User: The target is a Streptomyces resolvase/invertase-type recombinase catalytic domain-containing protein.

Target sequence: MGVERFKVIVYVCTAANADLSLSRQECIEHAEMYGWDVVATIVDNTGLSAPQGRTGLSEAVERIKANEAGAILTAYRSMISPRQDEYDQIVAEVEEVGGFLAVRDRER

Starting nanobody, numbered sequentially: EVQLVESGGGLVQAGGSLRLSCVASGIISDENLMAWYRQPPGNERDWVATIYSRSTHYADSVKGRFTVSRDNAKNTLYLQMNSLEPEDTATYYCWDYSRGIWGQGTLVTVSS

A model of the two together, with the target as the first chain:
């Protein structure tokens, strides 16, 4: 019997910025520290536009709904949304499909 | 500083049940991501169950036999373990992801 691990999807979003590679790697290292299995890494590089412009985030939510993972792991709150109302709505959407949002650094 | 203290471990025959408790010295809420892990003797620490708000997730090896729950009024995380097997023998740890802290563990031994 192999070691069992909680499954997560890493999601990162930014405009074209060198820090995206670093943020993705930091999420992977964070998951490894807690023994989480990263089953996919999804990137949106369309900026922090409205949710309809972020197909990667929509894909991550659909994978949670399909029970492929239990959580979406992201580097910063701002990668989900800089707007509190939109952030809260996305959190609620992820919870509605049976998962949750994990944020590595909630202060950015 | 918040601490986590597990209890309820012990010796039980195969097929039996145990309920583990993890009492936090600080407030636990629906916003705390918490988990149970276990470390079998001589082996790696292994994930058992995760709870966040009302969302629960289980390792395949315990699904249907173990139930994680939380009583926020008592600052306590529970693990109900039914239909125990010798392979469930391990030290069980409570983990608070939100605070980055572990408990010290409680030993469960399942005899055949």
């Amino acid at each position: 019997m192999g070691v069992e691990r909680f499954k997560v999807i890493v999601y990162v979003c930014t405009a074209a910025n060198a820090d995206l590679s670093l943020s993705r790697q930091e999420c992977i290292e964070h998951a490894e520290m807690y023994g989480w299995d990263v089953v996919a890494t999804i990137v949106d590089n369309t900026g922090l536009s409205a949710p309809q412009g972020r197909t990667g985030l929509s894909e991550a939510v659909e994978r949670i709904k399909a029970n492929e993972a239990g959580a979406i792991l992201t580097a910063y709150r701002s990668m989900i949304s800089p707007r509190q109302d939109e952030y809260d709505q996305i959190v609620a959407e992820v919870e509605e499909v049976g998962g949750f949002l994990a944020v590595r650094d909630r202060e950015r | 500083e918040v601490q986590l203290v597990e209890s309820g471990g012990g010796l039980v025959q195969a097929g039996g049940s145990l309920r583990l408790s993890c009492v936090a010295s600080g407030i636990i809420s629906d916003e705390n991501l918490m988990a149970w892990y276990r470390q079998p003797p001589g082996n790696e620490r292994d994930w058992v169950a995760t709870i966040y708000s009302r969302s629960t997730h289980y390792a395949d090896s315990v699904k249907g036999r173990f139930t994680v729950s939380r009583d926020n009024a008592k600052n306590t995380l529970y693990l109900q373990m039914n239909s125990l097997e010798p392979e469930d023998t391990a030290t069980y740890y409570c983990w608070d992801y939100s605070r980055g802290i572990w408990g010290q563990g409680t030993l469960v031994t399942v005899s055949s």

Reply: All structures here are computer models, and the effects on binding are predicted from them rather than measured.

User: The first step is L33Y. The binder's L33, in CDR1, rests against target W36 and F100. What does tyrosine do?

Reply: It is predicted to weaken binding, so the starting design remains the parent. Y33 keeps both contacts and reaches target F6, but binder D46 loses its hydrogen bond to the backbone of target E4. The larger ring may nudge the framework out of place.

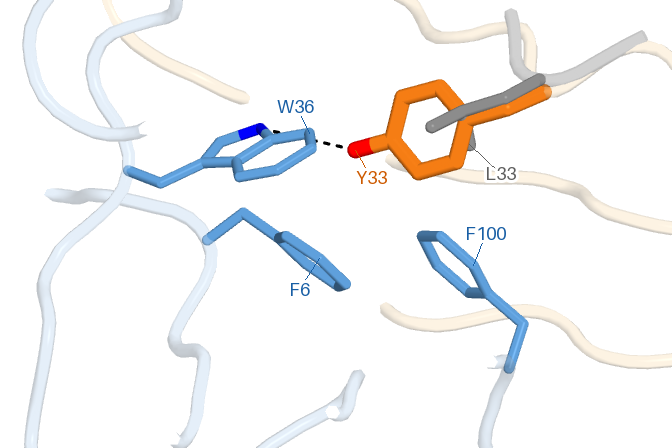
L33Y beside target F6, W36 and F100, with the old side chain gray, the new one orange and target residues blue. These views use one predicted model apiece and draw its polar contacts as dashes; some don't hold up in repeat predictions, and the text doesn't count them.

User: What about L33V+H57F? Besides shortening L33, this replaces CDR2's H57, which touches target F6, G70 and F100 and hydrogen-bonds to the G98 backbone.

Reply: The pair is predicted to strengthen binding and becomes the parent. V33 touches only target F100, while F57 keeps histidine's packing without the hydrogen bond. Binder Y52 now reaches target E95, and binder Y97 reaches target A102. Phenylalanine plausibly suits this nonpolar patch, though neither swap can be credited alone.

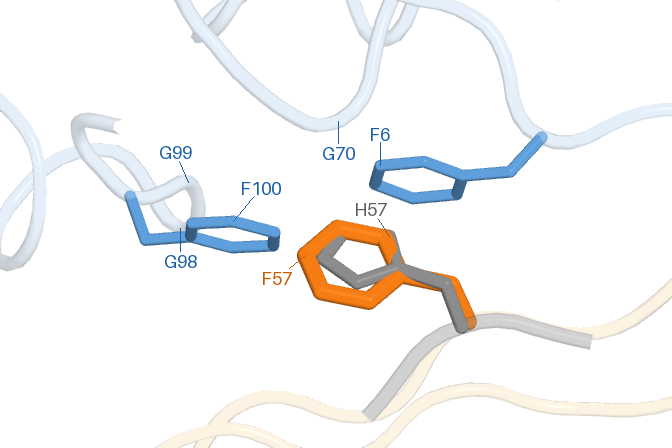
H57F among target F6, G70, G98 and F100.

User: In CDR3, Y97 hydrogen-bonds to target H30 and lies against H30, Y34, W36 and A102. How does Y97H fare?

Reply: Predicted binding weakens sharply. H97 retains only target Y34 and W36, and binder S55 loses its hydrogen bond to target G98. The smaller ring probably cannot span the site.

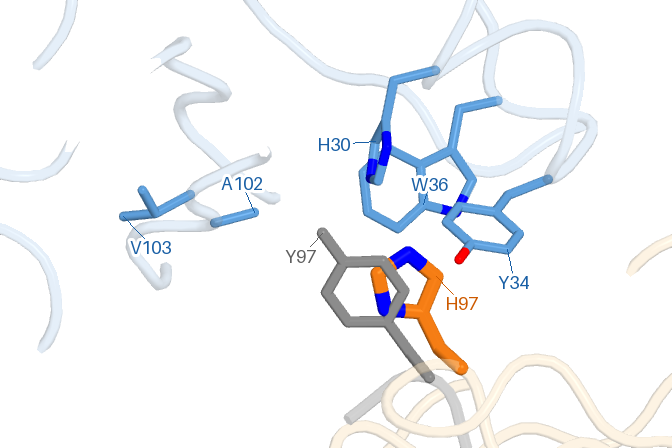
Y97H with target H30, Y34, W36 and A102.

User: And T50E+W95A? Binder T50, in CDR2, touches target F6, while W95, in CDR3, meets target Y34 and W36.

Reply: Together they are predicted to weaken binding greatly. E50 still touches target F6, but A95 has no stable contact, and new CDR3 backbone hydrogen bonds to target Y34 do not compensate. Removing a large ring and placing a charge beside a nonpolar residue could both be costly.

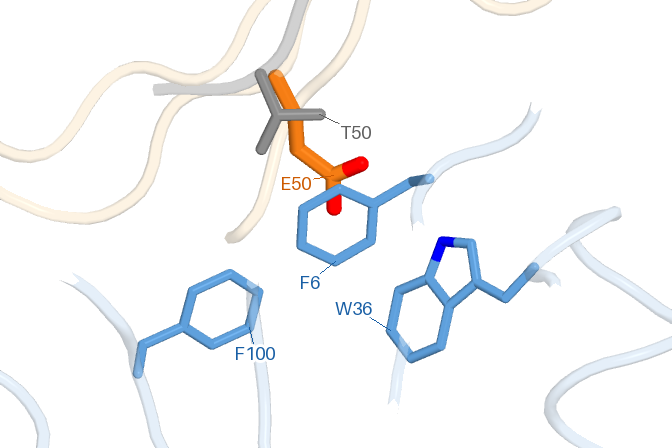
T50E near target F6, W36 and F100.

User: Y97F removes just the hydroxyl from the binder tyrosine that bonds to target H30. Does that matter?

Reply: Yes, the swap is predicted to weaken binding. F97 stays against target Y34, W36 and A102 but loses H30, and binder S55's bond to target G98 also goes. The hydroxyl seems to help anchor the ring.

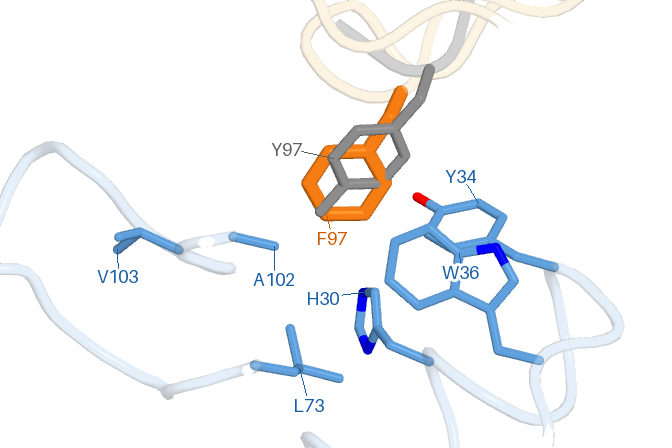
Y97F with target H30, Y34, W36 and A102.

User: S55Y+Y97W enlarges CDR2's S55, which bonds to the target G98 backbone, and Y97, beside target H30. What happens?

Reply: Binding is predicted to be far weaker. The model cannot place the binder reliably, so contacts offer no explanation, although crowding is possible.

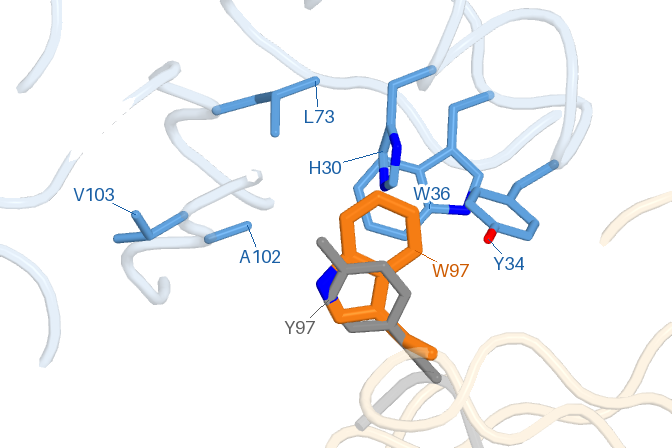
Y97W with target H30, Y34, W36 and L73.

User: How about A59Y+Y97P? CDR2's A59 touches target E4, and binder Y97 lies along target H30, Y34 and W36.

Reply: This is predicted to weaken binding severely, leaving no trustworthy arrangement. Proline removes the ring's contacts and may distort CDR3, but the bulk at binder position 59 could also contribute.

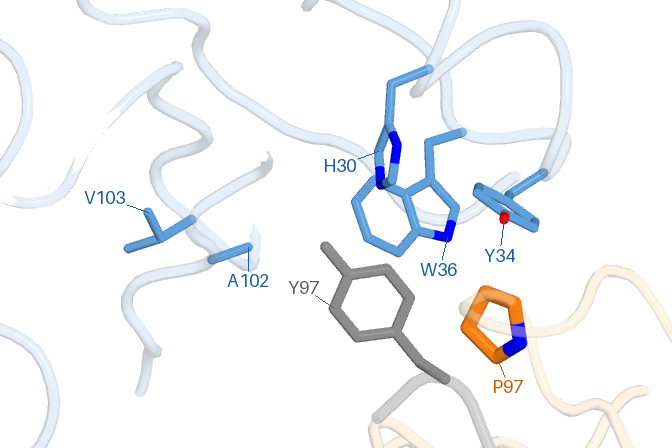
Y97P with target H30, Y34, W36 and A102.

User: What does A59H do alone, at that same contact with target E4?

Reply: It markedly weakens predicted binding. The binder's placement is again uncertain, but as a single swap it suggests that position 59 has little room for a ring.

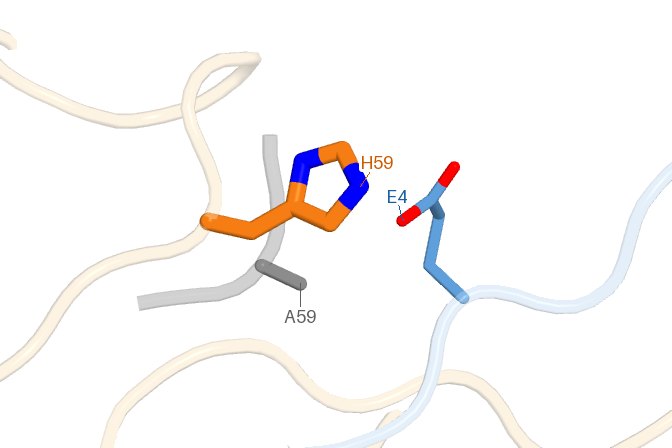
A59H beside target E4.

User: CDR2's Y52 touches target E95 and F100 and hydrogen-bonds to E95. What comes of Y52K?

Reply: Predicted binding is about unchanged, and the parent stays. K52 forms a salt bridge with target E95 and still touches F100, while binder S55 loses its bond to target G98. The charge pairing may roughly offset what is lost.

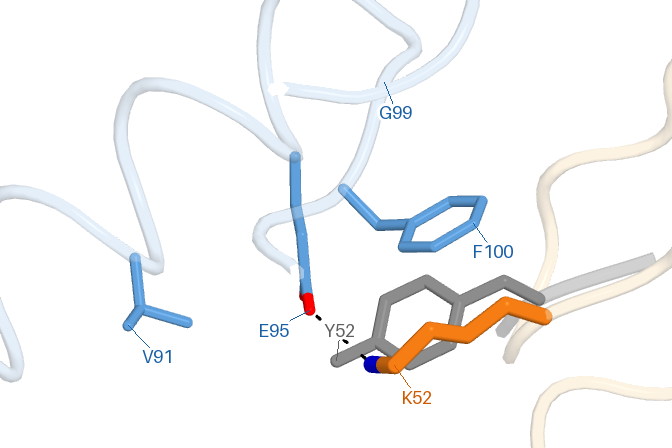
Y52K near target V91, E95 and F100.

User: Y52F+Y97K replaces the binder tyrosines that bond to target E95 and H30, respectively. What is the effect?

Reply: A large weakening is predicted, with no dependable structure to inspect. Both hydroxyls disappear, and lysine is probably a poor substitute for a ring among the target's aromatics, but the two effects cannot be separated.

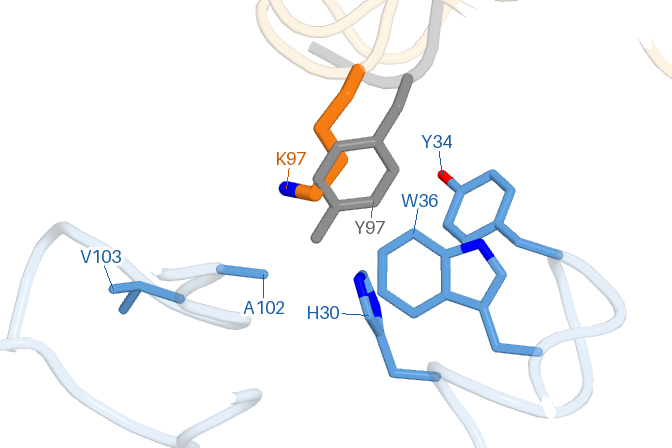
Y97K with target H30, Y34, W36 and A102.

User: And F57Y+A59R? Binder F57 covers target F6, G70 and F100, and binder A59 meets target E4.

Reply: The swaps are predicted to weaken binding substantially. Y57 bonds to the target G98 backbone but leaves F100, and binder S55 loses its own bond there. R59 touches target E4 without forming a salt bridge, so it may add bulk for little return.

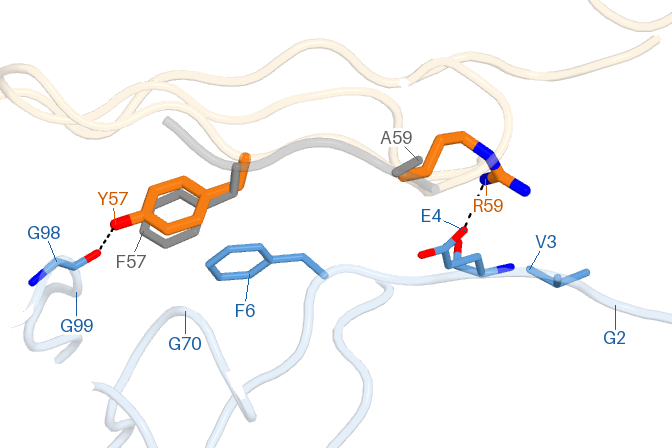
F57Y+A59R with target E4, F6, G70 and G98.

User: W95I+Y97F alters both CDR3 rings that rest on target Y34 and W36. How does it compare?

Reply: Modelled binding is much weaker than the parent's. I95 keeps only target Y34, and F97 loses target H30 and A102. Y97F alone costs less, which suggests that tryptophan's broad face matters too.

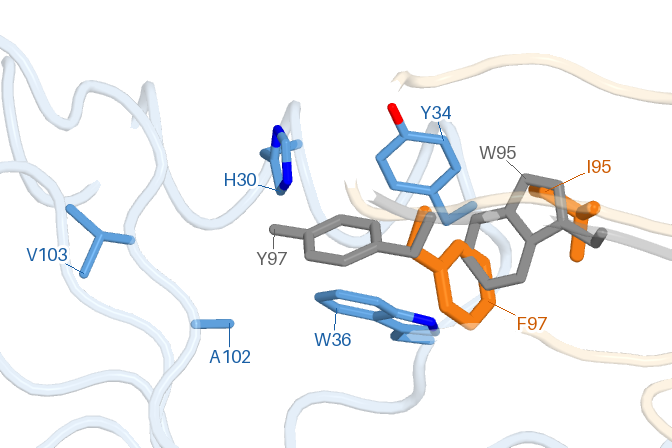
W95I+Y97F with target H30, Y34, W36 and A102.

User: What of F57L+Y97S, replacing the binder rings against target F6 and F100 and against target H30 and Y34?

Reply: It is predicted to weaken binding drastically. No reliable placement emerges, perhaps because both aromatic patches lose packing at once.

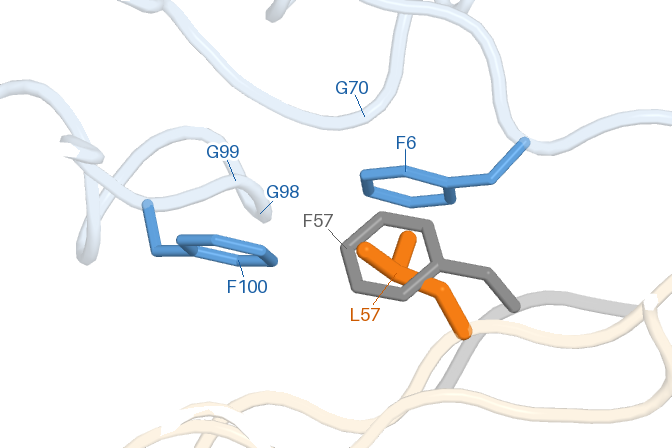
F57L with target F6, G70 and F100.

User: Suppose the step is F57L+A59M, at the F6 and F100 patch and the E4 contact on the target?

Reply: Expected binding weakens steeply. L57 keeps only target F6, M59 touches target E4, and binder Y52 shifts from target E95 toward G98 and G99. Less coverage at one position and more bulk at the other may displace CDR2.

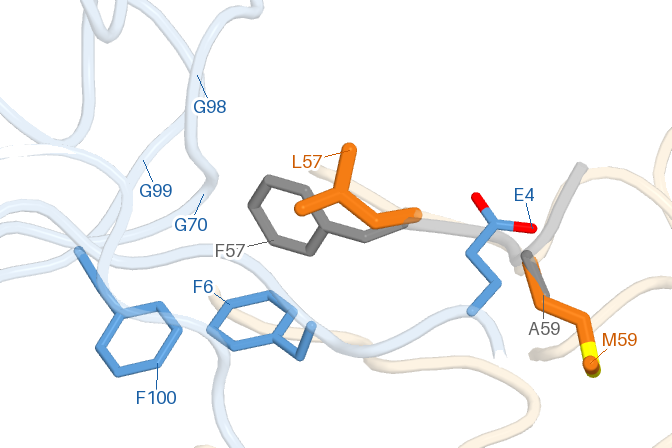
F57L+A59M with target E4, F6, G98 and F100.

User: And F57L+A59T, at those same contacts?

Reply: This is predicted to weaken binding, though less severely. The binder sits differently, with L57 on target G98 and F100 and T59 making no lasting contact. Threonine may be easier to accommodate than methionine, but the shift clouds the comparison.

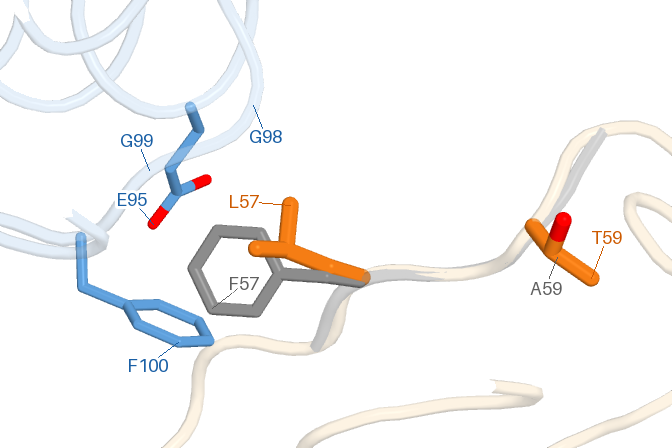
F57L+A59T near target E95, G98 and F100, with the old binder overlaid on the new pose.

User: S53R+S98Q changes binder serines in CDR2 and CDR3, neither in regular contact with the target. Does anything change?

Reply: The step is predicted to strengthen binding, and both swaps join the parent. R53 lies against target E95 and forms a salt bridge with it, while Q98 makes no consistent contact. The charge pair is the likelier cause, though it is not tested alone.

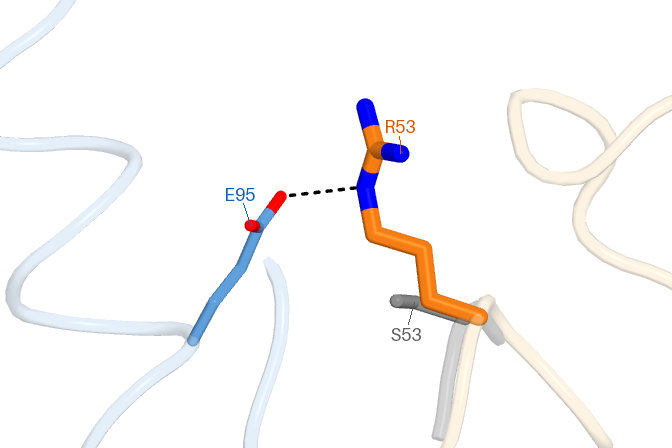
S53R beside target E95.

User: On that parent, what does S55N do? The binder's serine hydrogen-bonds to the target G98 backbone.

Reply: Predicted binding strengthens, so N55 is carried forward. It bonds to the backbones of target E95 and G99 and rests on G98, while binder F57 gains contact with target G98 and G99. The longer amide, both a donor and an acceptor, seems well matched to this exposed backbone.

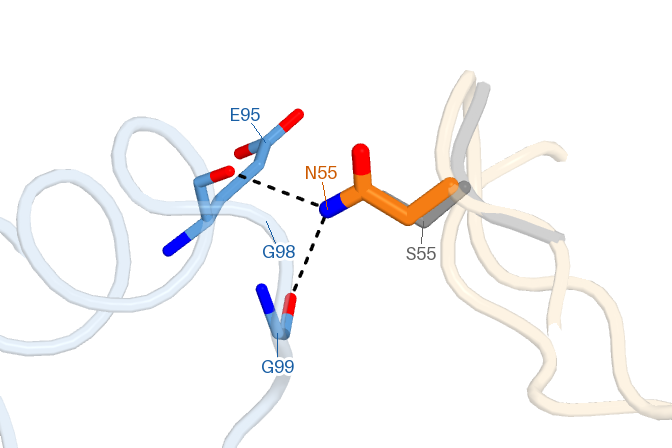
S55N with target E95, G98 and G99.

User: What about R53L+Y97F? Binder R53 pairs with target E95, and binder Y97 bonds to target H30.

Reply: These are predicted to weaken binding greatly. Both new side chains keep their packing partners, but the salt bridge and hydrogen bond vanish, as does binder N55's bond to target E95. Nonpolar contact apparently cannot replace those polar links.

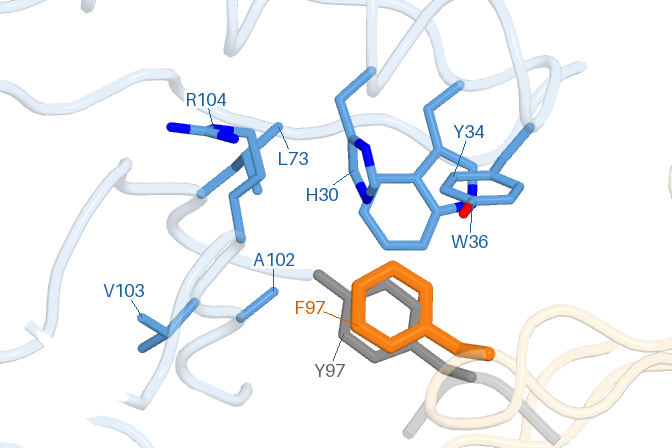
Y97F with target H30, Y34, W36 and A102.

User: Which design comes out best, and what does this target want?

Reply: The best carries L33V+S53R+S55N+H57F+S98Q. It is predicted to bind far more strongly than the start, with a confidently modelled interface.

Final sequence: EVQLVESGGGLVQAGGSLRLSCVASGIISDENVMAWYRQPPGNERDWVATIYRRNTFYADSVKGRFTVSRDNAKNTLYLQMNSLEPEDTATYYCWDYQRGIWGQGTLVTVSS

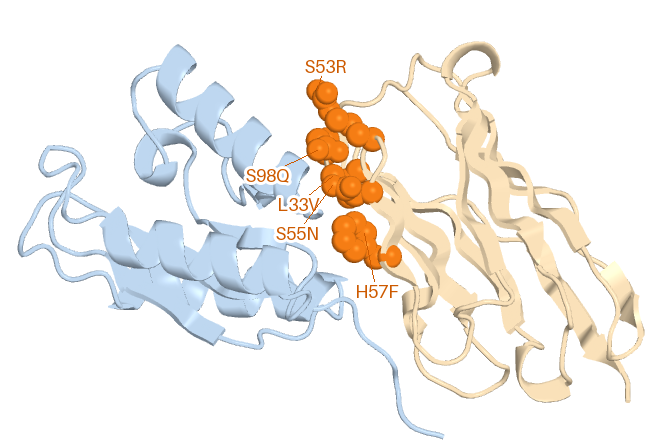
The whole final complex, target pale blue and binder pale orange, with side chains that differ from the start as orange spheres.

The predictions favor aromatic packing on two patches: binder W95 and Y97 against target Y34 and W36, with the tyrosine hydroxyl reaching target H30, and binder F57 against target F6 and F100, with V33 and T50 nearby. Beside these they favor polar partners, namely binder R53 for the charge of target E95 and binder N55 for the neighboring backbone. Binder position 52 accepts tyrosine or lysine. Framework residues D46, W47, D60 and S61 hydrogen-bond to target E4, though no swap tests them.

The predictions disfavor tyrosine at binder position 33 and every tried replacement of Y97. Designs that enlarge A59, shrink W95 or replace F57 also lose predicted binding, although most of that evidence comes from paired swaps.